The target is the CatB-related O-acetyltransferase of Carnobacterium maltaromaticum.

Target sequence: MVNLFKKYIKYFMIKIKNRKKRVFFKGVSNIAIDSFFEGNNVINKNCTLEKVFIGYGSYLGVNCNFYKTKIGRFCSISSDVKLINGNHPSSKFVSTHPAFYSVMGQAGFSYTSEQLFKENLYYCEEKDVILNIGNDVWIGQAVMIMEGISIGDGAIIASGAIVTKNVEPYTIVGGVPAKEIKKRFSETQISFLLNEKWWEYSNEKLEENYYLFRDIDIFVKKRD

Starting minibinder: MDKEERKEIVDELFELAQEFIEEHNINVSFEDFKEEYKEKFYDEDIYELSISLFSDVMKKSKS

Predicted starting complex, target first:
Amino acid sequence: MVNLFKKYIKYFMIKIKNRKKRVFFKGVSNIAIDSFFEGNNVINKNCTLEKVFIGYGSYLGVNCNFYKTKIGRFCSISSDVKLINGNHPSSKFVSTHPAFYSVMGQAGFSYTSEQLFKENLYYCEEKDVILNIGNDVWIGQAVMIMEGISIGDGAIIASGAIVTKNVEPYTIVGGVPAKEIKKRFSETQISFLLNEKWWEYSNEKLEENYYLFRDIDIFVKKRD
Amino acid sequence: MDKEERKEIVDELFELAQEFIEEHNINVSFEDFKEEYKEKFYDEDIYELSISLFSDVMKKSKS
Repeated sequence: MVNLFKKYIKYFMIKIKNRKKRVFFKGVSNIAIDSFFEGNNVINKNCTLEKVFIGYGSYLGVNCNFYKTKIGRFCSISSDVKLINGNHPSSKFVSTHPAFYSVMGQAGFSYTSEQLFKENLYYCEEKDVILNIGNDVWIGQAVMIMEGISIGDGAIIASGAIVTKNVEPYTIVGGVPAKEIKKRFSETQISFLLNEKWWEYSNEKLEENYYLFRDIDIFVKKRD
Repeated sequence: MDKEERKEIVDELFELAQEFIEEHNINVSFEDFKEEYKEKFYDEDIYELSISLFSDVMKKSKS
């Protein structure tokens, strides 16, 4: 019971902290105070977020879980998207059980007093980021994403996929394990978008130019 | 924080407490708490008010 109303108080404090940045929470979520929202975000209910950065304009569906994750700008993240973090040794160690290599207390006991295995894979350990999701990424419902990877700008992850390795920019992937289906645009158009980085435009510039986003051939021409 | 912004925040806190009561099937009359807290703790720090409110809900659920 104490943990339940502690969750509600933390949720409330995060909600009021972000009132003026147009961050909308659509029901109670488990959000650690060290998570950051750039603004114009929607967070649906039952999410679990700890040490998460969410860029401008991005939103989460219901029941998403992220930990030490950087999410870029203008992402569309559907419901039930999960980071799968935590690793067990699959070789050299005789057992996969943490009592033989971990002091983290997963099983309530350990035979070792020394941490003998690195239990997380990081995208960027120096920045304390396990998972990087770029800008303008669309992630379908019920996607699982393994730790230690990057999902490139403009990528699309089909619903139900299990993403086990890096996804290149503007690439559509799907399946279990996720495989490339196709690129969204030509190589020239992708190069242009990655150099233009329109997600870094000021809000005023986006408001004045949103109509150019309707057709990639028009968008690329106007900037040429 | 101005007076109108505080009122909005306090109203949101009471809505959240109502959601907590309903979600956990707590047998408490929230309207009685609402009036008590509006009158007694109006100037209290928002964080402290939230702790007091949820603590009192839990106390009365066990009485």

All structures and binding outcomes described here are computed predictions, not measurements.

## Variant 1

The binder receives L13->V/E23->M, both in helix 1. In the parent, which for now is the starting design, L13 rests against target F12 and E23 only grazes target Y8.

Once these replacements are made, the predicted interaction is severely undermined. No reliable binding mode emerges, so there are no new contacts to inspect. The shorter valine may fall short of the F12 ring, though the methionine could also be responsible.

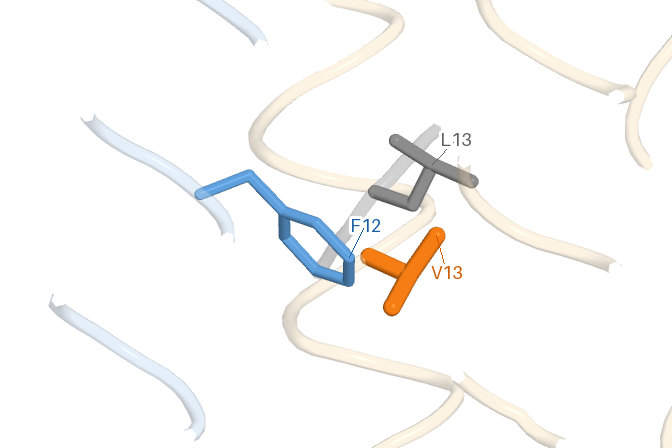
L13->V beside target F12, with the old side chain in gray, the new one in orange and the target in blue. In every panel, a dashed line is a polar contact in that particular model; some don't hold up in repeat predictions, and the text doesn't count them.

## Variant 2

The replacements are E12->D/I46->L/L53->F. Binder E12 forms a salt bridge with target R19. In helix 3, I46 lies against target F12, while L53 has no lasting contact.

The result is probably a worse binder, and the model cannot place it with confidence. Aspartate keeps the negative charge but is one carbon shorter, which might strain the salt bridge. The added bulk at position 53 is another candidate.

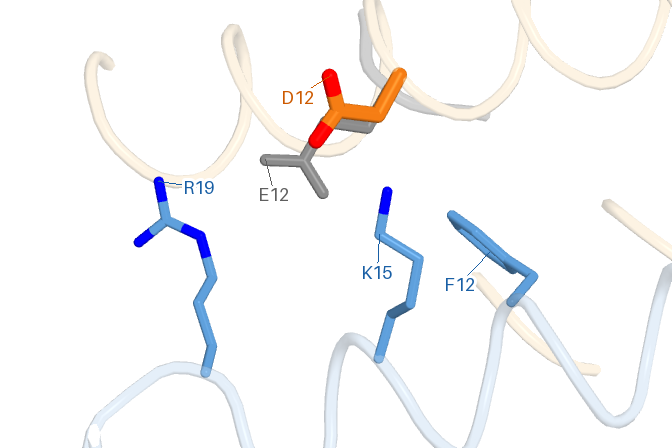
E12->D with target F12, K15 and R19.

## Variant 3

In E8->Y/L16->F/M58->L, each position contacts the target. Binder E8 pairs with target R19, L16 sits among target Y8, Y11 and F12, and M58 meets target M1 and F5.

These replacements are expected to weaken the complex greatly, leaving no dependable pose. Tyrosine cannot form a salt bridge, and phenylalanine may crowd a site already lined with aromatic rings.

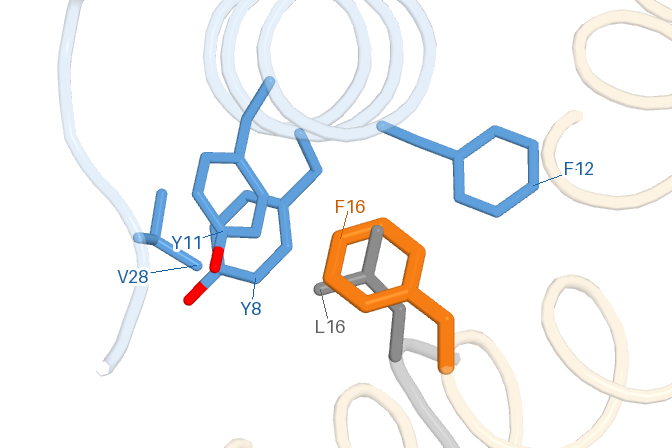
L16->F with target Y8, Y11, F12 and V28.

## Variant 4

E12->T/L13->I/E23->L alters the binder's salt bridge to target R19, its leucine against target F12 and its light contact with target Y8.

Bearing these replacements, the binder is predicted to bind far less strongly, and its placement is uncertain. Threonine removes a charge, and both it and isoleucine branch at the beta carbon, which helices tend to accommodate less well than glutamate or leucine. Either effect could contribute.

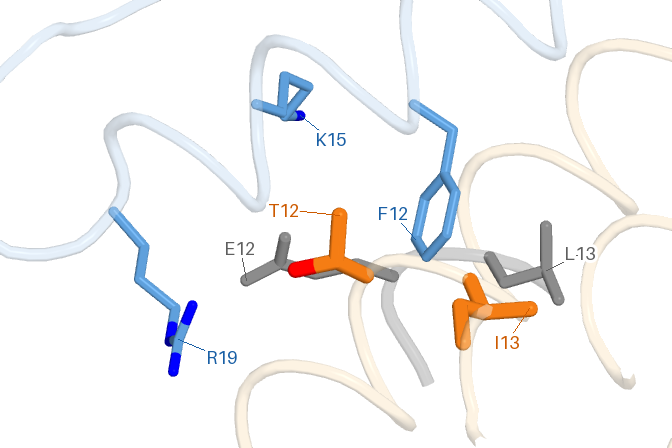
E12->T and L13->I with target F12, K15 and R19.

## Variant 5

The replacements are E19->I/I46->L/M58->I. Binder E19 brushes target V28, I46 contacts target F12, and M58 lies against target M1 and F5.

With these in place, the modelled interaction is greatly strengthened, and this variant becomes the parent. I19 still only brushes V28. L46 now meets target I16, while binder S50 settles against F12. I58 keeps M1 and F5 and adds target L4, and binder H24 gains a hydrogen bond to target Y8.

A closer fit along the target's hydrophobic helical face is a plausible reason, but no single replacement can take the credit. I46->L also appears in variant 2, so it does not guarantee a gain.

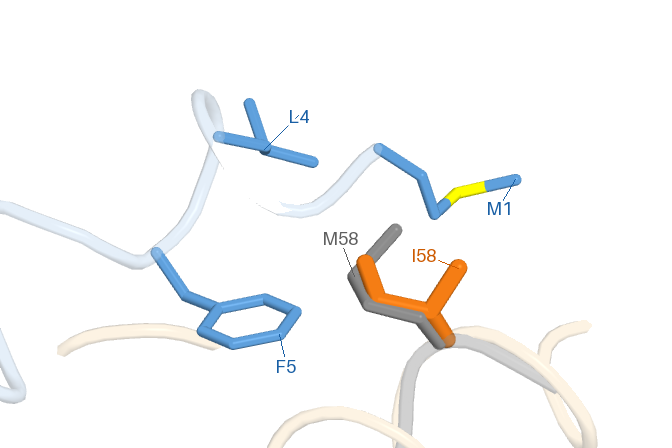
M58->I with target M1, L4 and F5.

## Variant 6

F20->I/I51->L/F54->M replaces two aromatic rings of the binder. F20 contacts target L4, F5 and Y8, and F54 contacts target F5, Y8 and I9. Binder I51 only skims target F5 and I9.

The prediction is a much worse binder, with no trustworthy pose. All the new residues are hydrophobic, which suggests that hydrophobicity alone is insufficient. Broad, flat rings may be needed to cover target F5 and Y8.

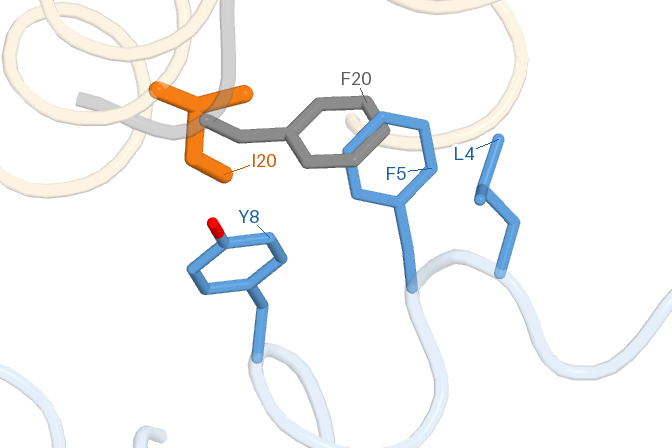
F20->I with target L4, F5 and Y8.

## Variant 7

The binder receives F20->T/F54->I/S55->M. F20 and F54 share target F5 and Y8 as partners, while S55 lies just within reach of F5.

The complex is expected to be far weaker, and no convincing arrangement is found. Threonine and isoleucine probably leave space where the rings sit in the parent, and any surface added by methionine seems unable to compensate.

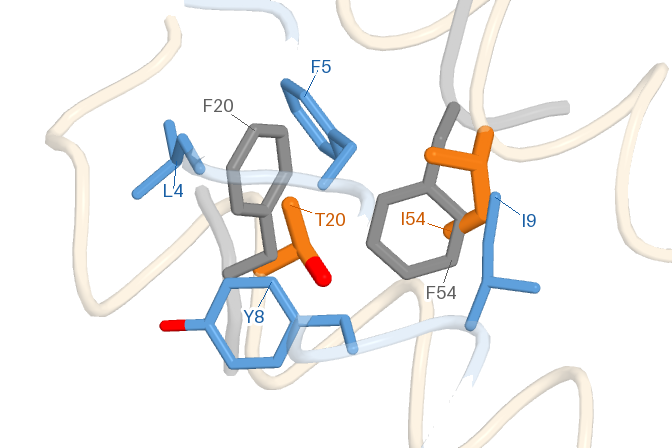
F54->I and F20->T with target L4, F5, Y8 and I9.

## Variant 8

E12->I/L16->F/F54->L changes the binder's partners for target R19, for the Y8, Y11 and F12 cluster, and for F5, Y8 and I9, respectively.

Carrying these replacements, the binder has a much lower predicted affinity and cannot be positioned reliably. A ring at position 16 apparently does not make up for losing both a charge and the ring at 54. L16->F also features in variant 3, though it is isolated in neither case.

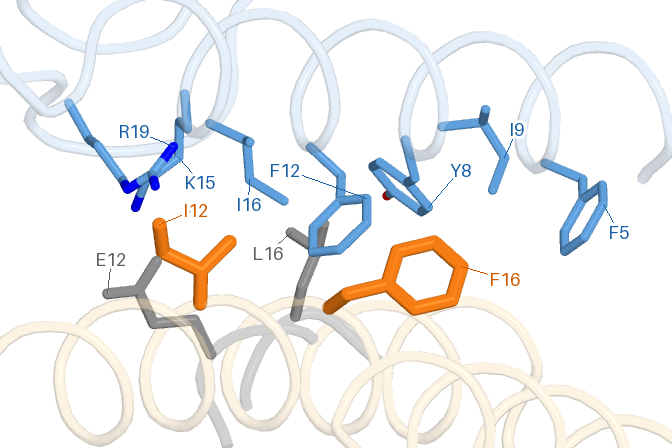
L16->F and E12->I with target F5, Y8, I9, F12, K15, I16 and R19.

## Variant 9

The replacements are I9->A/F54->V. The binder's I9 contacts target F12, I16 and R19, while its F54 contacts target F5, Y8 and I9.

Once both are made, the computed interaction is heavily undermined and the pose is unresolved. Each replacement shrinks a side chain, so the likely cost is lost nonpolar packing in two separate parts of the interface.

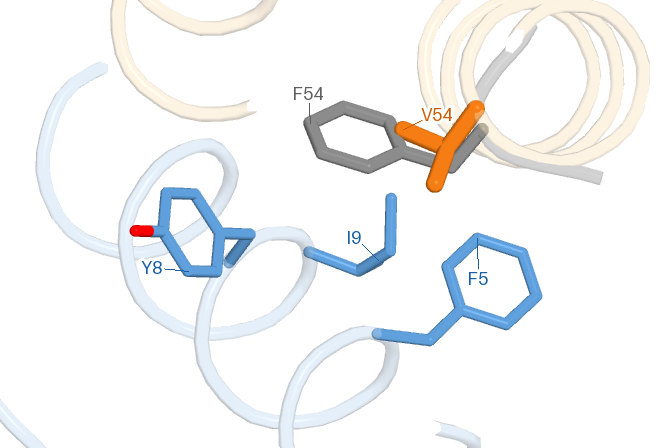
F54->V with target F5, Y8 and I9.

## Variant 10

In L16->I/F20->L/I58->K, binder L16 starts against target Y8, Y11 and F12, F20 against target L4, F5 and Y8, and I58 against target M1, L4 and F5.

This is probably a much worse binder. Binder I16 keeps the same partners, but L20 loses L4 and K58 retains only F5. The salt bridge from binder E12 to target R19 also disappears, as does the packing of binder H24 on Y8. The smaller residue at 20 and the charge at 58 plausibly loosen the hold on the target's hydrophobic N-terminus.

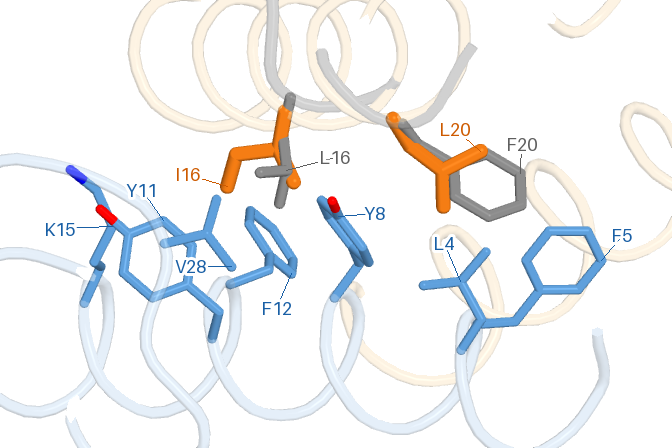
L16->I and F20->L with target L4, F5, Y8, Y11, F12, K15 and V28.

## Variant 11

F54->H/S55->Y changes neighbors in helix 3. Binder F54 lies against target F5, Y8 and I9, and S55 makes glancing contact with F5.

The pair is expected to weaken the complex. Yet H54 keeps the same partners, Y55 packs against target M1 and F5, and binder I51 closes on target I9. The contacts therefore do not explain the decline. One possibility is that histidine, a smaller and more polar ring, suits this nonpolar site less well.

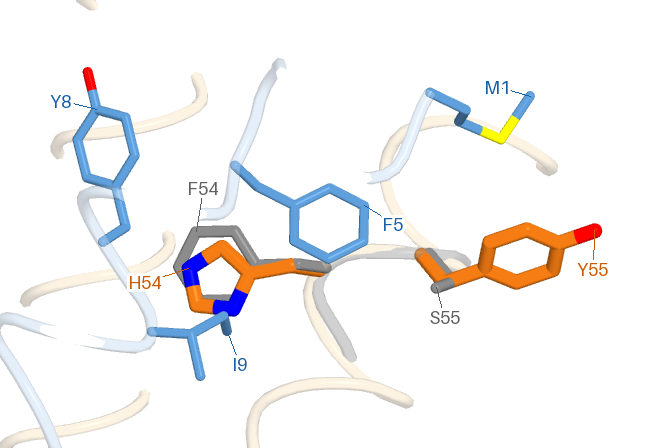
F54->H and S55->Y with target M1, F5, Y8 and I9.

## Variant 12

The replacements are S29->D/E48->D, in a binder loop and in helix 3. Neither original residue has a persistent contact with the target.

With these two aspartates, the binder is predicted to bind more strongly, and it becomes the parent. Neither new residue engages the target, although binder I51 now packs against target I9. That contact also appears in variant 11, so it is an incomplete explanation. An indirect effect on the binder's shape or charge is possible.

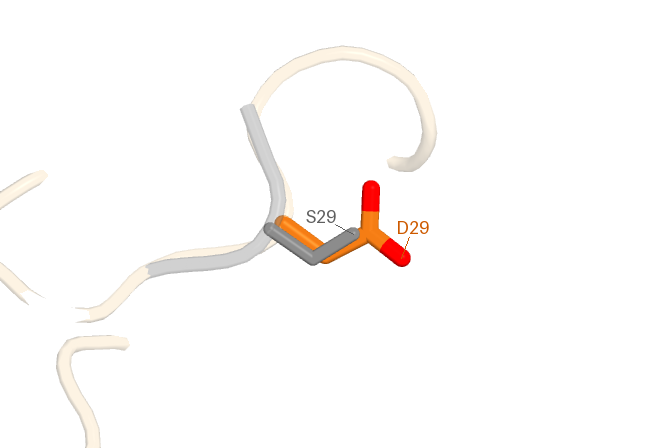
S29->D, with no target residue near enough to draw.

## Variant 13

K34->R/K60->R exchanges binder lysines in helices 2 and 3, both without stable target contacts.

After these replacements, the predicted interaction is about the same, and the parent is retained. The arginines also stay clear of the target. Keeping the same charge away from the interface presumably disturbs little.

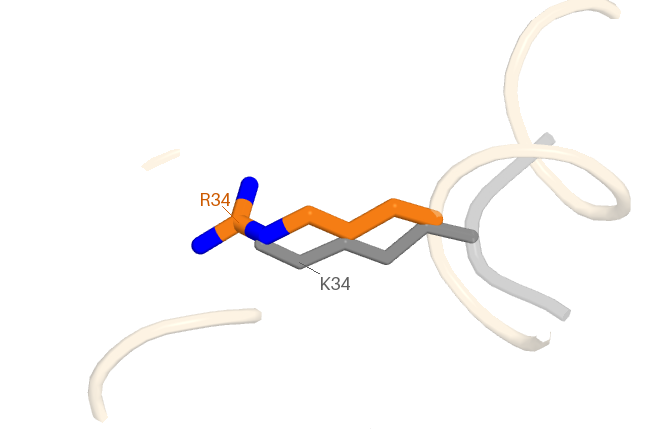
K34->R, with no target residue in the immediate vicinity.

## Variant 14

K34->R/L53->F/K60->R repeats the arginines and adds a replacement in helix 3. None of the original binder residues contacts the target steadily.

The prediction is a far worse binder. The new residues make no steady contacts either, but binder S50 gains target I9 and binder I58 loses target L4.

Comparison with variant 13 points to L53->F, at least alongside these arginines. The larger ring may disturb the binder's own packing and shift helix 3. The same replacement could have contributed to the decline in variant 2.

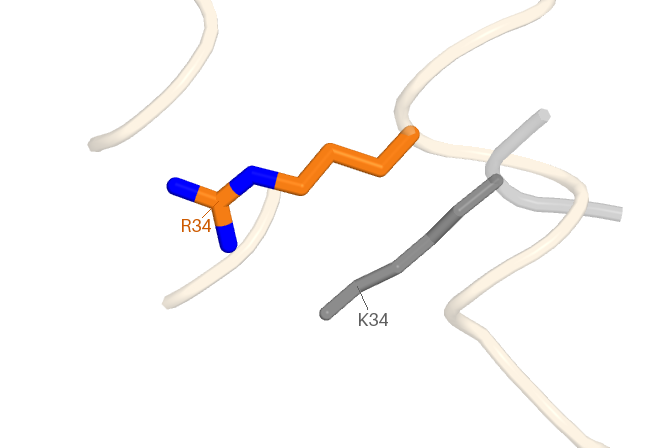
K34->R, with no target residue close enough to show.

## Variant 15

I26->L/Y37->K changes a loop position and a helix 2 position of the binder, neither in sustained contact with the target.

These replacements are expected to leave the complex roughly unchanged in strength, and the parent stays. L26 and K37 remain off the interface. Binder I58 again loses target L4, so that loss alone is unlikely to explain variant 14.

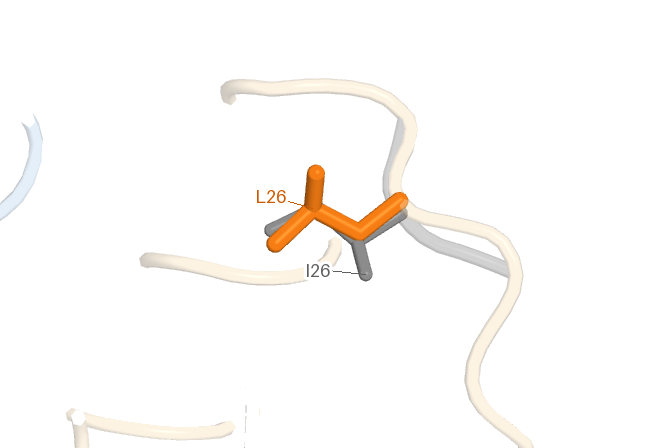
I26->L, with no target residue nearby to draw.

## What the predictions favor

The best design is variant 12, which carries E19->I/S29->D/I46->L/E48->D/M58->I. It has a confidently modelled interface and is predicted to bind far better than the starting design.

Final sequence: MDKEERKEIVDELFELAQIFIEEHNINVDFEDFKEEYKEKFYDEDLYDLSISLFSDVIKKSKS

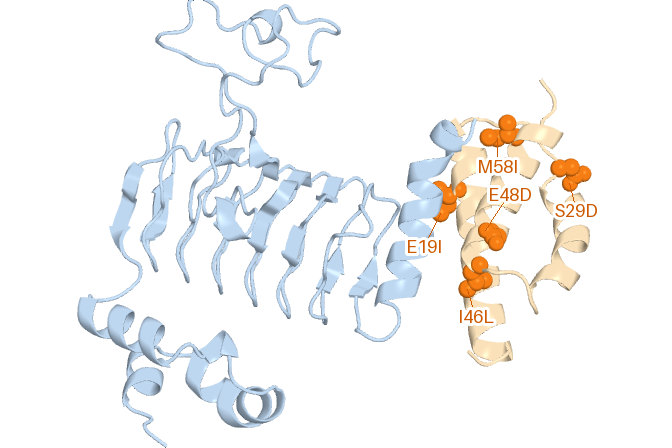
The final complex, with the target in pale blue, the binder in pale orange and side chains that differ from the start as orange spheres.

The predictions favor covering the target's N-terminal hydrophobic helix with binder helices 1 and 3. Phenylalanines at binder positions 20 and 54 lie against target F5 and Y8. Around them, aliphatic binder residues fit well: I9, L13 and L16 at target F12, L46 at target I16, I51 at target I9, and I58 at target M1, L4 and F5. Binder Y47 covers target I9 and M13, and the small S50 sits against F12.

Polar partners complete the modelled interface. Binder E5, E8 and E12 form salt bridges with target R19, while binder E23 and H24 hydrogen-bond to target Y8.

The predictions argue against replacing either phenylalanine, shrinking binder I9, changing L13 or L16, altering the glutamates at 8 and 12, or placing a charge at 58. These cautions come from combined replacements, so each is tentative. The most direct warning concerns phenylalanine at binder position 53, which is predicted to harm binding without any steady contact with the target.